Designing a Minibinder for a DUF4440 Protein

How can a small helical protein cover exposed hydrophobic side chains while also satisfying the charges and backbone groups around them? That is the problem posed by this site on the DUF4440 domain-containing protein from Novosphingobium sp. 9U. Each effect below comes from comparing predicted complexes, so structures and outcomes alike are computed, not measured.

Target sequence: MIDAAAALIAKPLVDQFAASWNTHKLIGFDAIFWPDSTFIHRGGDLINGGVEIRNYHSKLHTDPFFATSRLVLTIERARQLAPNVVLVTVRSPAWLGPKQSVEVGSRPTFVITRKNSSWRIAFCQNTELERARQATDDLGLGTQVQR

Starting binder: GASFAEIREELAEVIDVFADAAAPSDLGDGSIFVFDVAVRQRLRRLRSPRDRRRLRRQARRLRRLLRRIRRNPDGPGGRRTFRRFRRLARRVLR

Predicted structure:
């Protein structure tokens, strides 16, 4: 379900996230986050602060697989929870390495808030799908295809 | 299902990125994640349980070396461990 108004609020921030990632320099990446924002990255560590979130990603992109990667973000769900609060779920495939031959994916959730007429990301939980699928498969909880 | 030869060729290309890094310090925090994903995706495609066990054993050895490199890339043994990783990768995946 995508609320059109919520999606219009979120889209510039989501697009800038992808655009900044794909430059691999991440200069100015903190501009889409509030200074006191929180980010939980694919590995599960919690990062506090917009500058710290940028610094984490800048370091990540020194790795040869990430320095050449390509990321796409597509809004899957968008809801306006309150006049100043938007919740979005995003699907985020990425192709890693110089040949972009290692495909990975995540499903981040963003909480986007308004302060003084500006909207920025306040929180992101970035669920890494490969590890989540492995855990589900190990417990036998995955979807079965009947043929 | 894929053959072992097909999977080795694909994985060798990925491993060559690690092995061709200019220095141990070029391997970042994401290196273990990428290695794990590449191996897991290929393990799921192997048809033979014996081949899956073989690849899993060899991947575990390579992963251990990557972890040692990442913890202390500039330390006394970092360059030596990196050379071991390169040698093992070429032997196992060739």

At the start, Val14, Val17 and Phe18 in the binder's first helix gather around target Phe65. From the second helix, Ser31 hydrogen-bonds to target Asp63, while Phe33, Val34 and Val37 cover a patch that includes target Phe66, Val102 and Val104. Each step mutates the template, meaning the best design so far.

1. What happens on changing binder Phe35 to Trp, in the second helix? Prediction: The modelled interaction gets stronger, and Trp35 joins the template. Neither ring has a lasting contact with the target, so the effect is probably indirect. In the binder's loop, Ser25 and Asp26 gain backbone hydrogen bonds to target Lys59 and Asp63, respectively, and Leu27 settles against target Pro64. Some contacts go, including the bond from binder Gly28 to target Asp63.

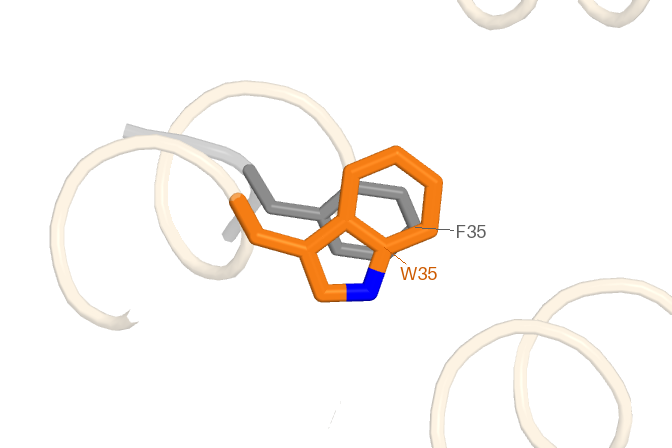
Phe35 to Trp, with the old side chain gray and the new one orange; target residues, blue in close-ups, are too distant to appear here. Each close-up shows one of several predicted models, with close polar atoms joined by dashes; the text follows the consensus of the predictions, so the two can differ.

2. What about Ser31 to Arg together with Arg40 to Asn, both in the second helix? Prediction: The pair is strongly deleterious. In the template, Ser31 hydrogen-bonds to target Asp63 through both backbone and side chain, and Arg40 rests against target Gln134. The variant cannot be placed reliably on the target. Arginine may be too long to replace serine despite its complementary charge, but either mutation could be responsible.

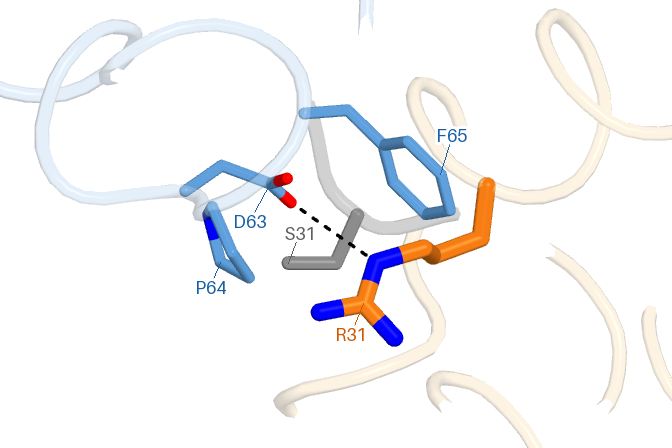
Ser31 to Arg, shown with target Asp63, Pro64 and Phe65.

3. How does the binder respond to Leu27 to Glu in the loop and Val34 to Leu in the second helix? Prediction: The modelled interaction becomes much weaker. Leu27 had lain against target Pro64, and Val34 against target Phe65 and Phe66, but the new arrangement is too uncertain to describe. A charge replacing a hydrophobic contact and extra bulk beside the aromatic rings are both plausible causes.

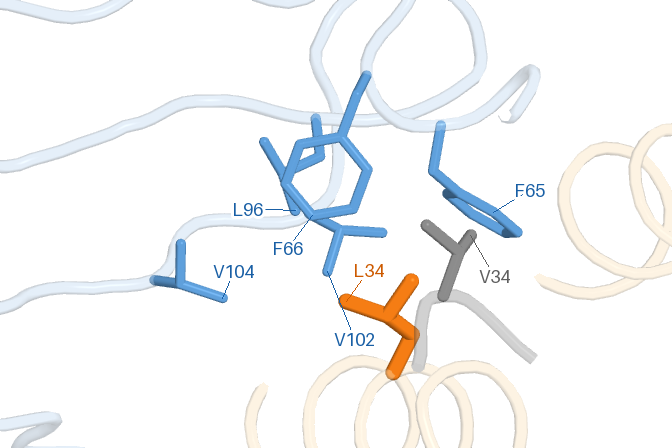
Val34 to Leu among target Phe65, Phe66, Leu96, Val102 and Val104.

4. What follows from Ser31 to Tyr plus Phe33 to Lys? Prediction: A large weakening of the modelled interaction follows, with no dependable binding geometry. Tyrosine puts a bulky ring where serine bonded to target Asp63. Lysine puts a charge where phenylalanine lay against target Phe66, Val104 and Glu128. Either could disrupt the fit, and this step does not separate them.

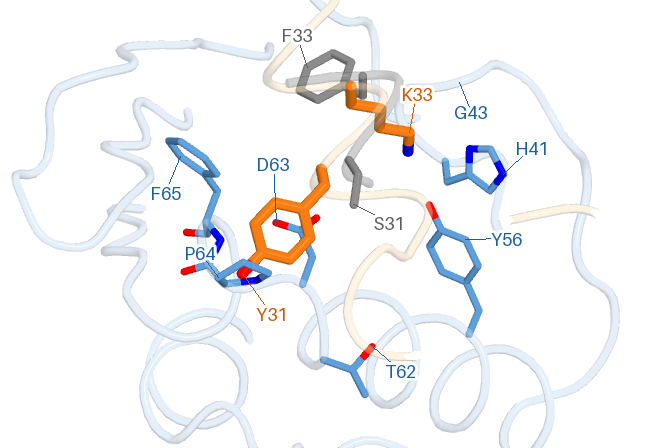
Ser31 to Tyr and Phe33 to Lys, overlaid on the earlier design's pose, near target residues including Tyr56, Asp63 and Phe65.

5. Does changing Ala38 to Gly in the second helix matter? Prediction: It is strongly deleterious. Ala38 has no persistent target contact in this template, and the variant has no trustworthy placement, so contacts do not explain the result. Glycine makes a backbone more flexible and may destabilize the helix that carries much of the interface.

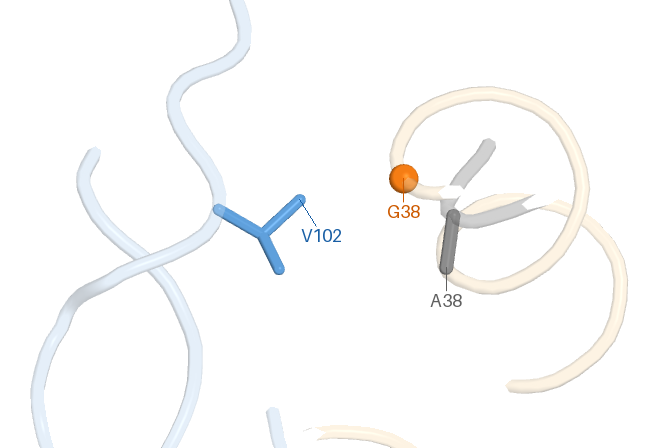
Ala38 to Gly, with target Val102.

6. What is the effect of Val17 to Leu in the first helix? Prediction: The modelled interaction gets far weaker. Valine fits against target Pro64, Phe65 and Pro98, whereas leucine leaves the binder's position unresolved. Both are hydrophobic, which suggests that this spot selects for shape and suits the shorter, beta-branched side chain.

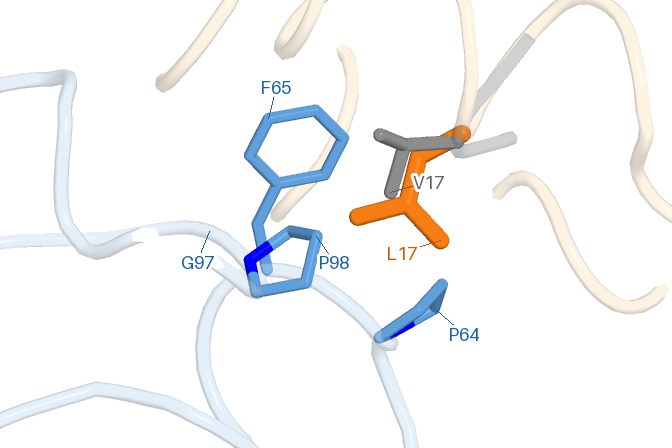
Val17 to Leu beside target Pro64, Phe65, Gly97 and Pro98.

7. How do Phe18 to Ile in the first helix and Arg44 to Gln in the second fare together? Prediction: They are neutral, and the template stays as it is. Isoleucine keeps the contact with target Phe65. Glutamine gives up arginine's salt bridges to target Glu130 and Asp137, but also removes a positive charge near target Arg133, so lost attraction and relieved repulsion may partly cancel.

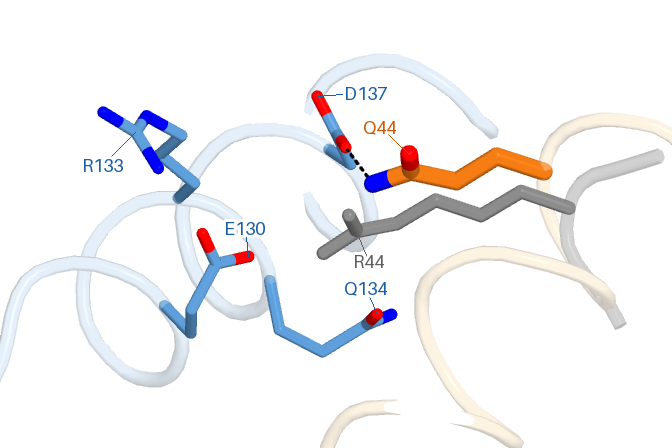
Arg44 to Gln, with target Glu130, Arg133, Gln134 and Asp137.

8. And Phe18 to Val, combined with Asp26 to Glu in the loop? Prediction: The modelled interaction is essentially unchanged, and neither mutation is kept. Valine still reaches target Phe65, so an aromatic ring seems unnecessary at binder position 18. Glu26 only grazes the target and lacks the backbone bond to target Asp63. New contacts elsewhere, such as binder Val34 against target Val102, may compensate.

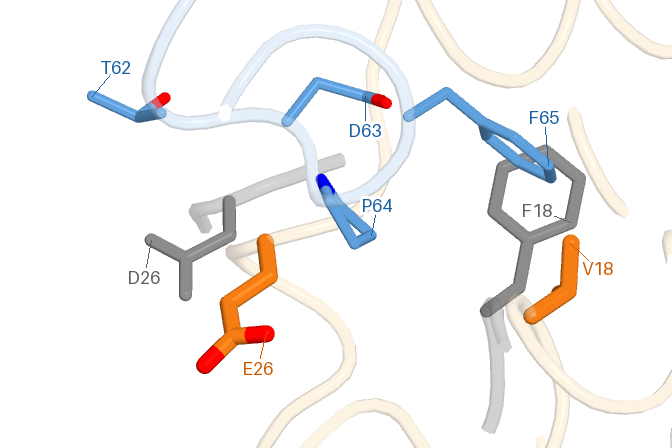
Phe18 to Val and Asp26 to Glu, with target Thr62, Asp63, Pro64 and Phe65.

9. What does Ser25 to Glu do in the loop? Prediction: It weakens the modelled interaction. The backbone hydrogen bond to target Lys59 survives, but neighbouring binder Asp26 loses its bond to target Asp63. That bond also disappears in the neutral steps 7 and 8, so its loss alone is a poor explanation.

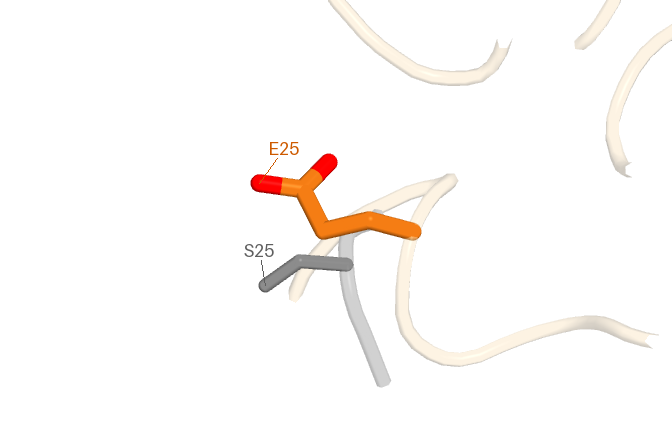
Ser25 to Glu, with no target residue near enough to be drawn.

10. What if the only mutation is Ser31 to Glu? Prediction: The change is strongly deleterious, and no reliable complex emerges. A small hydroxyl that bonded to target Asp63 gives way to a longer, negatively charged side chain, which could repel the aspartate. The variants carrying arginine or tyrosine here also fare badly, so limited room may be the shared problem, although both had another mutation.

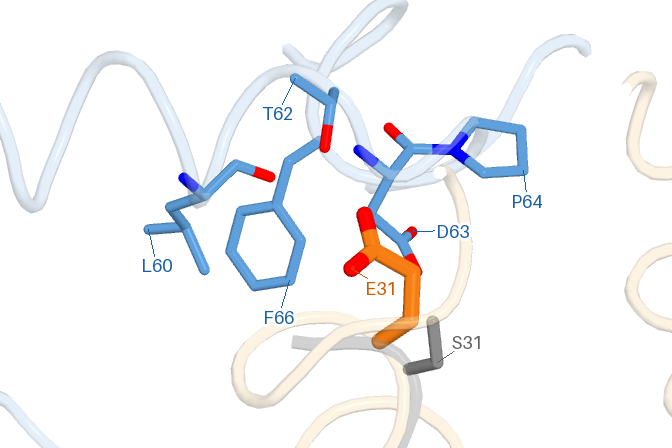
Ser31 to Glu, overlaid on the earlier design's pose, with target Leu60, Thr62, Asp63, Pro64 and Phe66.

11. What comes of Glu13 to Asp in the first helix and Val34 to Ala in the second? Prediction: The modelled interaction gets much stronger, and both mutations join Trp35 in the template. Glu13 only brushed target Lys99, whereas Asp13 forms a salt bridge with it and also contacts target Ser101. Ala34 keeps target Phe65 but releases Phe66. Binder Ser31, Phe33 and Ala38 now meet target Phe65, Leu96 and Val102, respectively, while the loop contacts gained in step 1 disappear. The smaller alanine may let the helix sit closer, but the benefit cannot be assigned to either mutation alone.

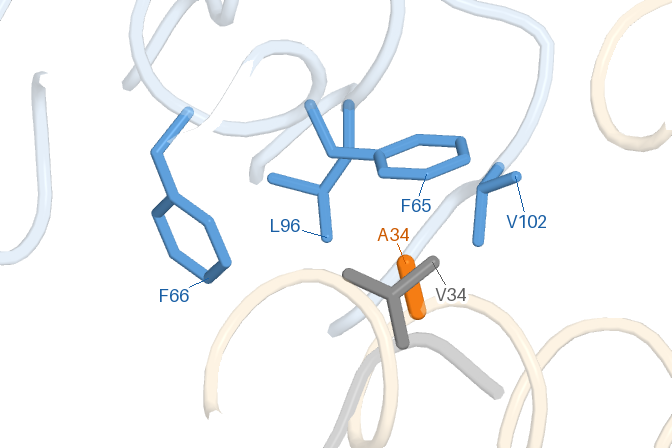
Val34 to Ala, with target Phe65, Phe66, Leu96 and Val102.

12. How does this template take Phe18 to Leu along with Gly30 to Ile, in the second helix? Prediction: The combination is strongly deleterious. Leu18 still touches target Phe65, and Ile30 presses on target Leu60, Asp63 and Phe66, which glycine scarcely reached. However, binder Ser31 loses its backbone bond to target Asp63 and its contact with Phe65. The added bulk may wedge the helix away.

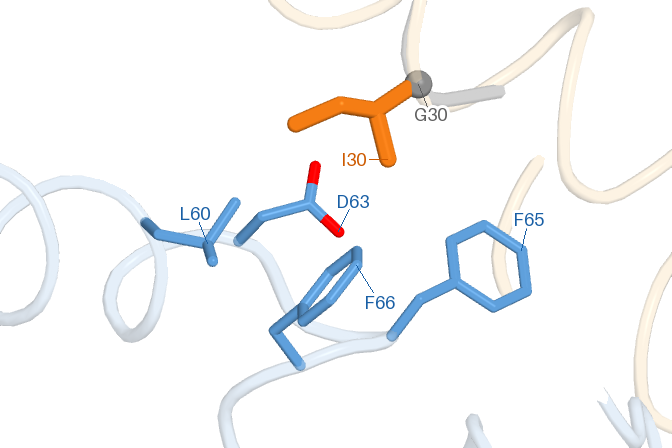
Gly30 to Ile, with the old binder overlaid on the new pose, beside target Leu60, Asp63, Phe65 and Phe66.

13. What about Gly30 to Ile paired with Phe33 to Trp? Prediction: The modelled interaction is much weaker. Ile30 has the same target neighbours as in step 12. Trp33 retains target Phe66, Val104 and Glu128 but trades Leu96 for Arg42. Both mutations add bulk, so crowding is plausible, though the contacts show no clear cause.

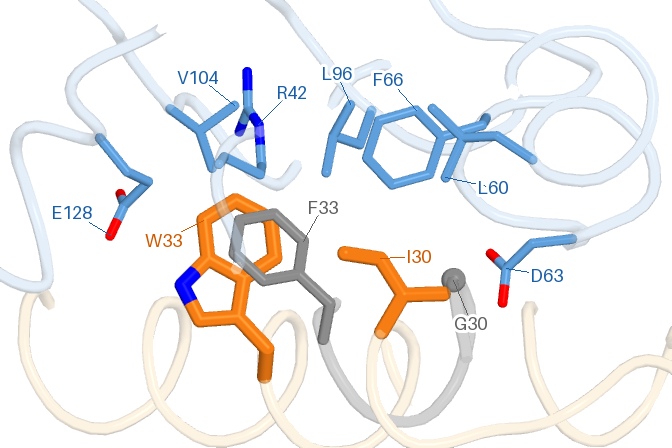
Gly30 to Ile and Phe33 to Trp, with target Arg42, Leu60, Asp63, Phe66, Leu96, Val104 and Glu128.

14. What happens when Gly30 to Ile comes with Asp36 to Ser, further along the same helix? Prediction: This pair, too, is strongly deleterious. Neither residue at position 36 holds a target contact. Ile30 again lies against target Leu60, Asp63 and Phe66, while binder Phe33 loses touch with Phe66, suggesting that the new contact displaces a more useful one.

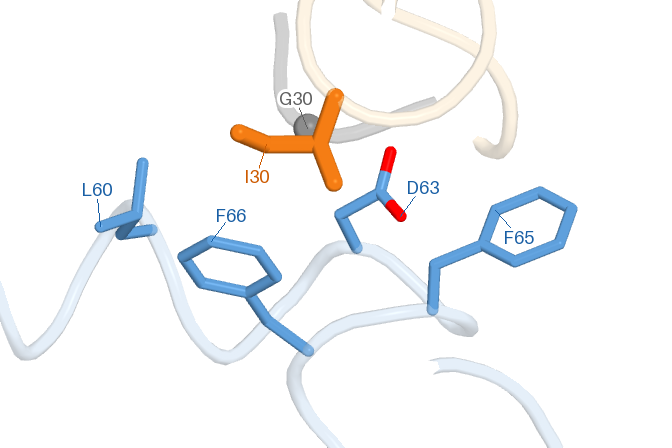
Gly30 to Ile near target Leu60, Asp63, Phe65 and Phe66.

15. What does Gly30 to Ile do by itself? Prediction: It greatly weakens the modelled interaction. Isoleucine makes the same contacts, while binder Phe33 parts from target Phe66 and Leu96, and binder Asp13 from target Ser101. Glycine probably allows a close approach that isoleucine obstructs. This mutation could account for steps 12 to 14, which therefore say little about its partners.

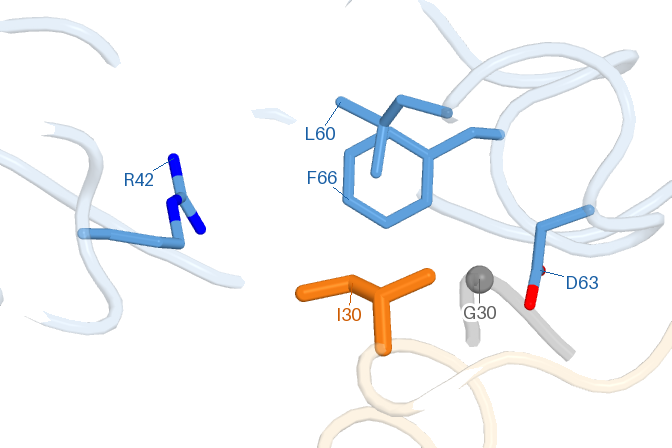
Gly30 to Ile, with target Arg42, Leu60, Asp63 and Phe66.

16. How do Asp36 to Ser and Ala38 to Gly act together? Prediction: They are deleterious. The binder shifts, Ser36 skims target Ala135, Thr136, Leu139 and Leu141, and Gly38 retains little of alanine's contact with target Val102. New hydrogen bonds from binder Asp13 and Arg42 to the target backbone do not make up the difference. Given step 5, glycine is the likelier cause, perhaps through a looser helix.

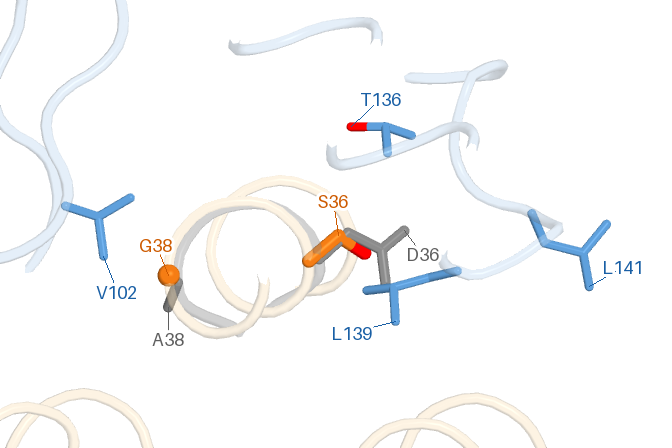
Asp36 to Ser and Ala38 to Gly, with the old binder overlaid on the new pose, near target Val102, Thr136, Leu139 and Leu141.

17. What results from Val17 to Gln? Prediction: The modelled interaction weakens sharply. Glutamine hydrogen-bonds to target Ser101 and the backbone of Lys99, but loses target Pro64, and the binder moves. As with leucine in step 6, a longer side chain seems to fit less well than compact valine, even with added hydrogen bonds.

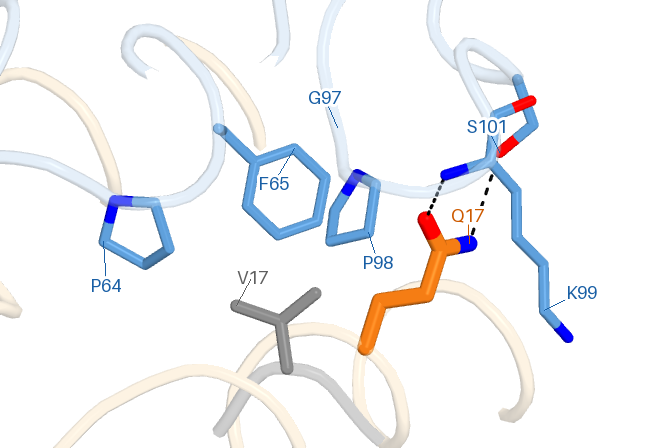
Val17 to Gln among target Pro64, Phe65, Gly97, Pro98, Lys99 and Ser101.

The best design is the template from step 11, carrying Glu13 to Asp, Val34 to Ala and Phe35 to Trp. Its modelled interaction is much stronger than the starting binder's, and its interface is predicted with confidence.

Final binder: GASFAEIREELADVIDVFADAAAPSDLGDGSIFAWDVAVRQRLRRLRSPRDRRRLRRQARRLRRLLRRIRRNPDGPGGRRTFRRFRRLARRVLR

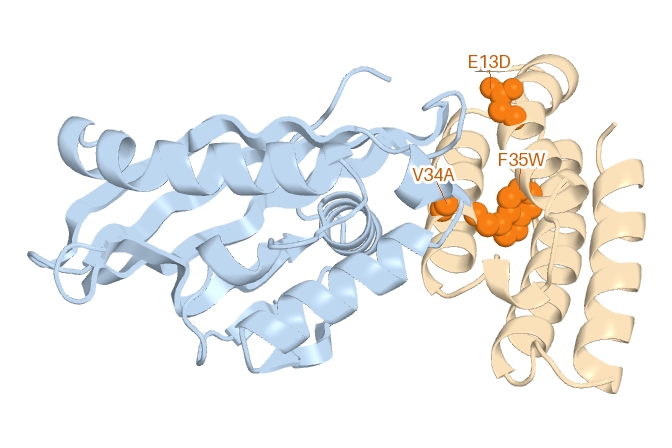
The final complex, with the target pale blue, the binder pale orange and the side chains that differ from the start as orange spheres.

So what does this target want from a binder? The predictions favor a close hydrophobic fit around target Phe65, supplied by binder Val14, Val17, Phe18 and Ala34. Position 17 prefers compact valine, while position 18 appears to accept smaller hydrophobic residues. Binder Phe33, Val37 and Ala38 extend this surface over target Phe66, Leu96, Val102 and Val104, and Trp35 seems to help indirectly.

Among polar contacts, the predictions favor binder Ser31 against target Asp63, and binder Asp13, tested only together with Ala34, against target Lys99. The salt bridge from binder Arg44 to target Glu130 looks more dispensable. In the binder, they disfavor longer side chains at position 17, bulk in place of Gly30, large or acidic residues at 31 and glycine at 38.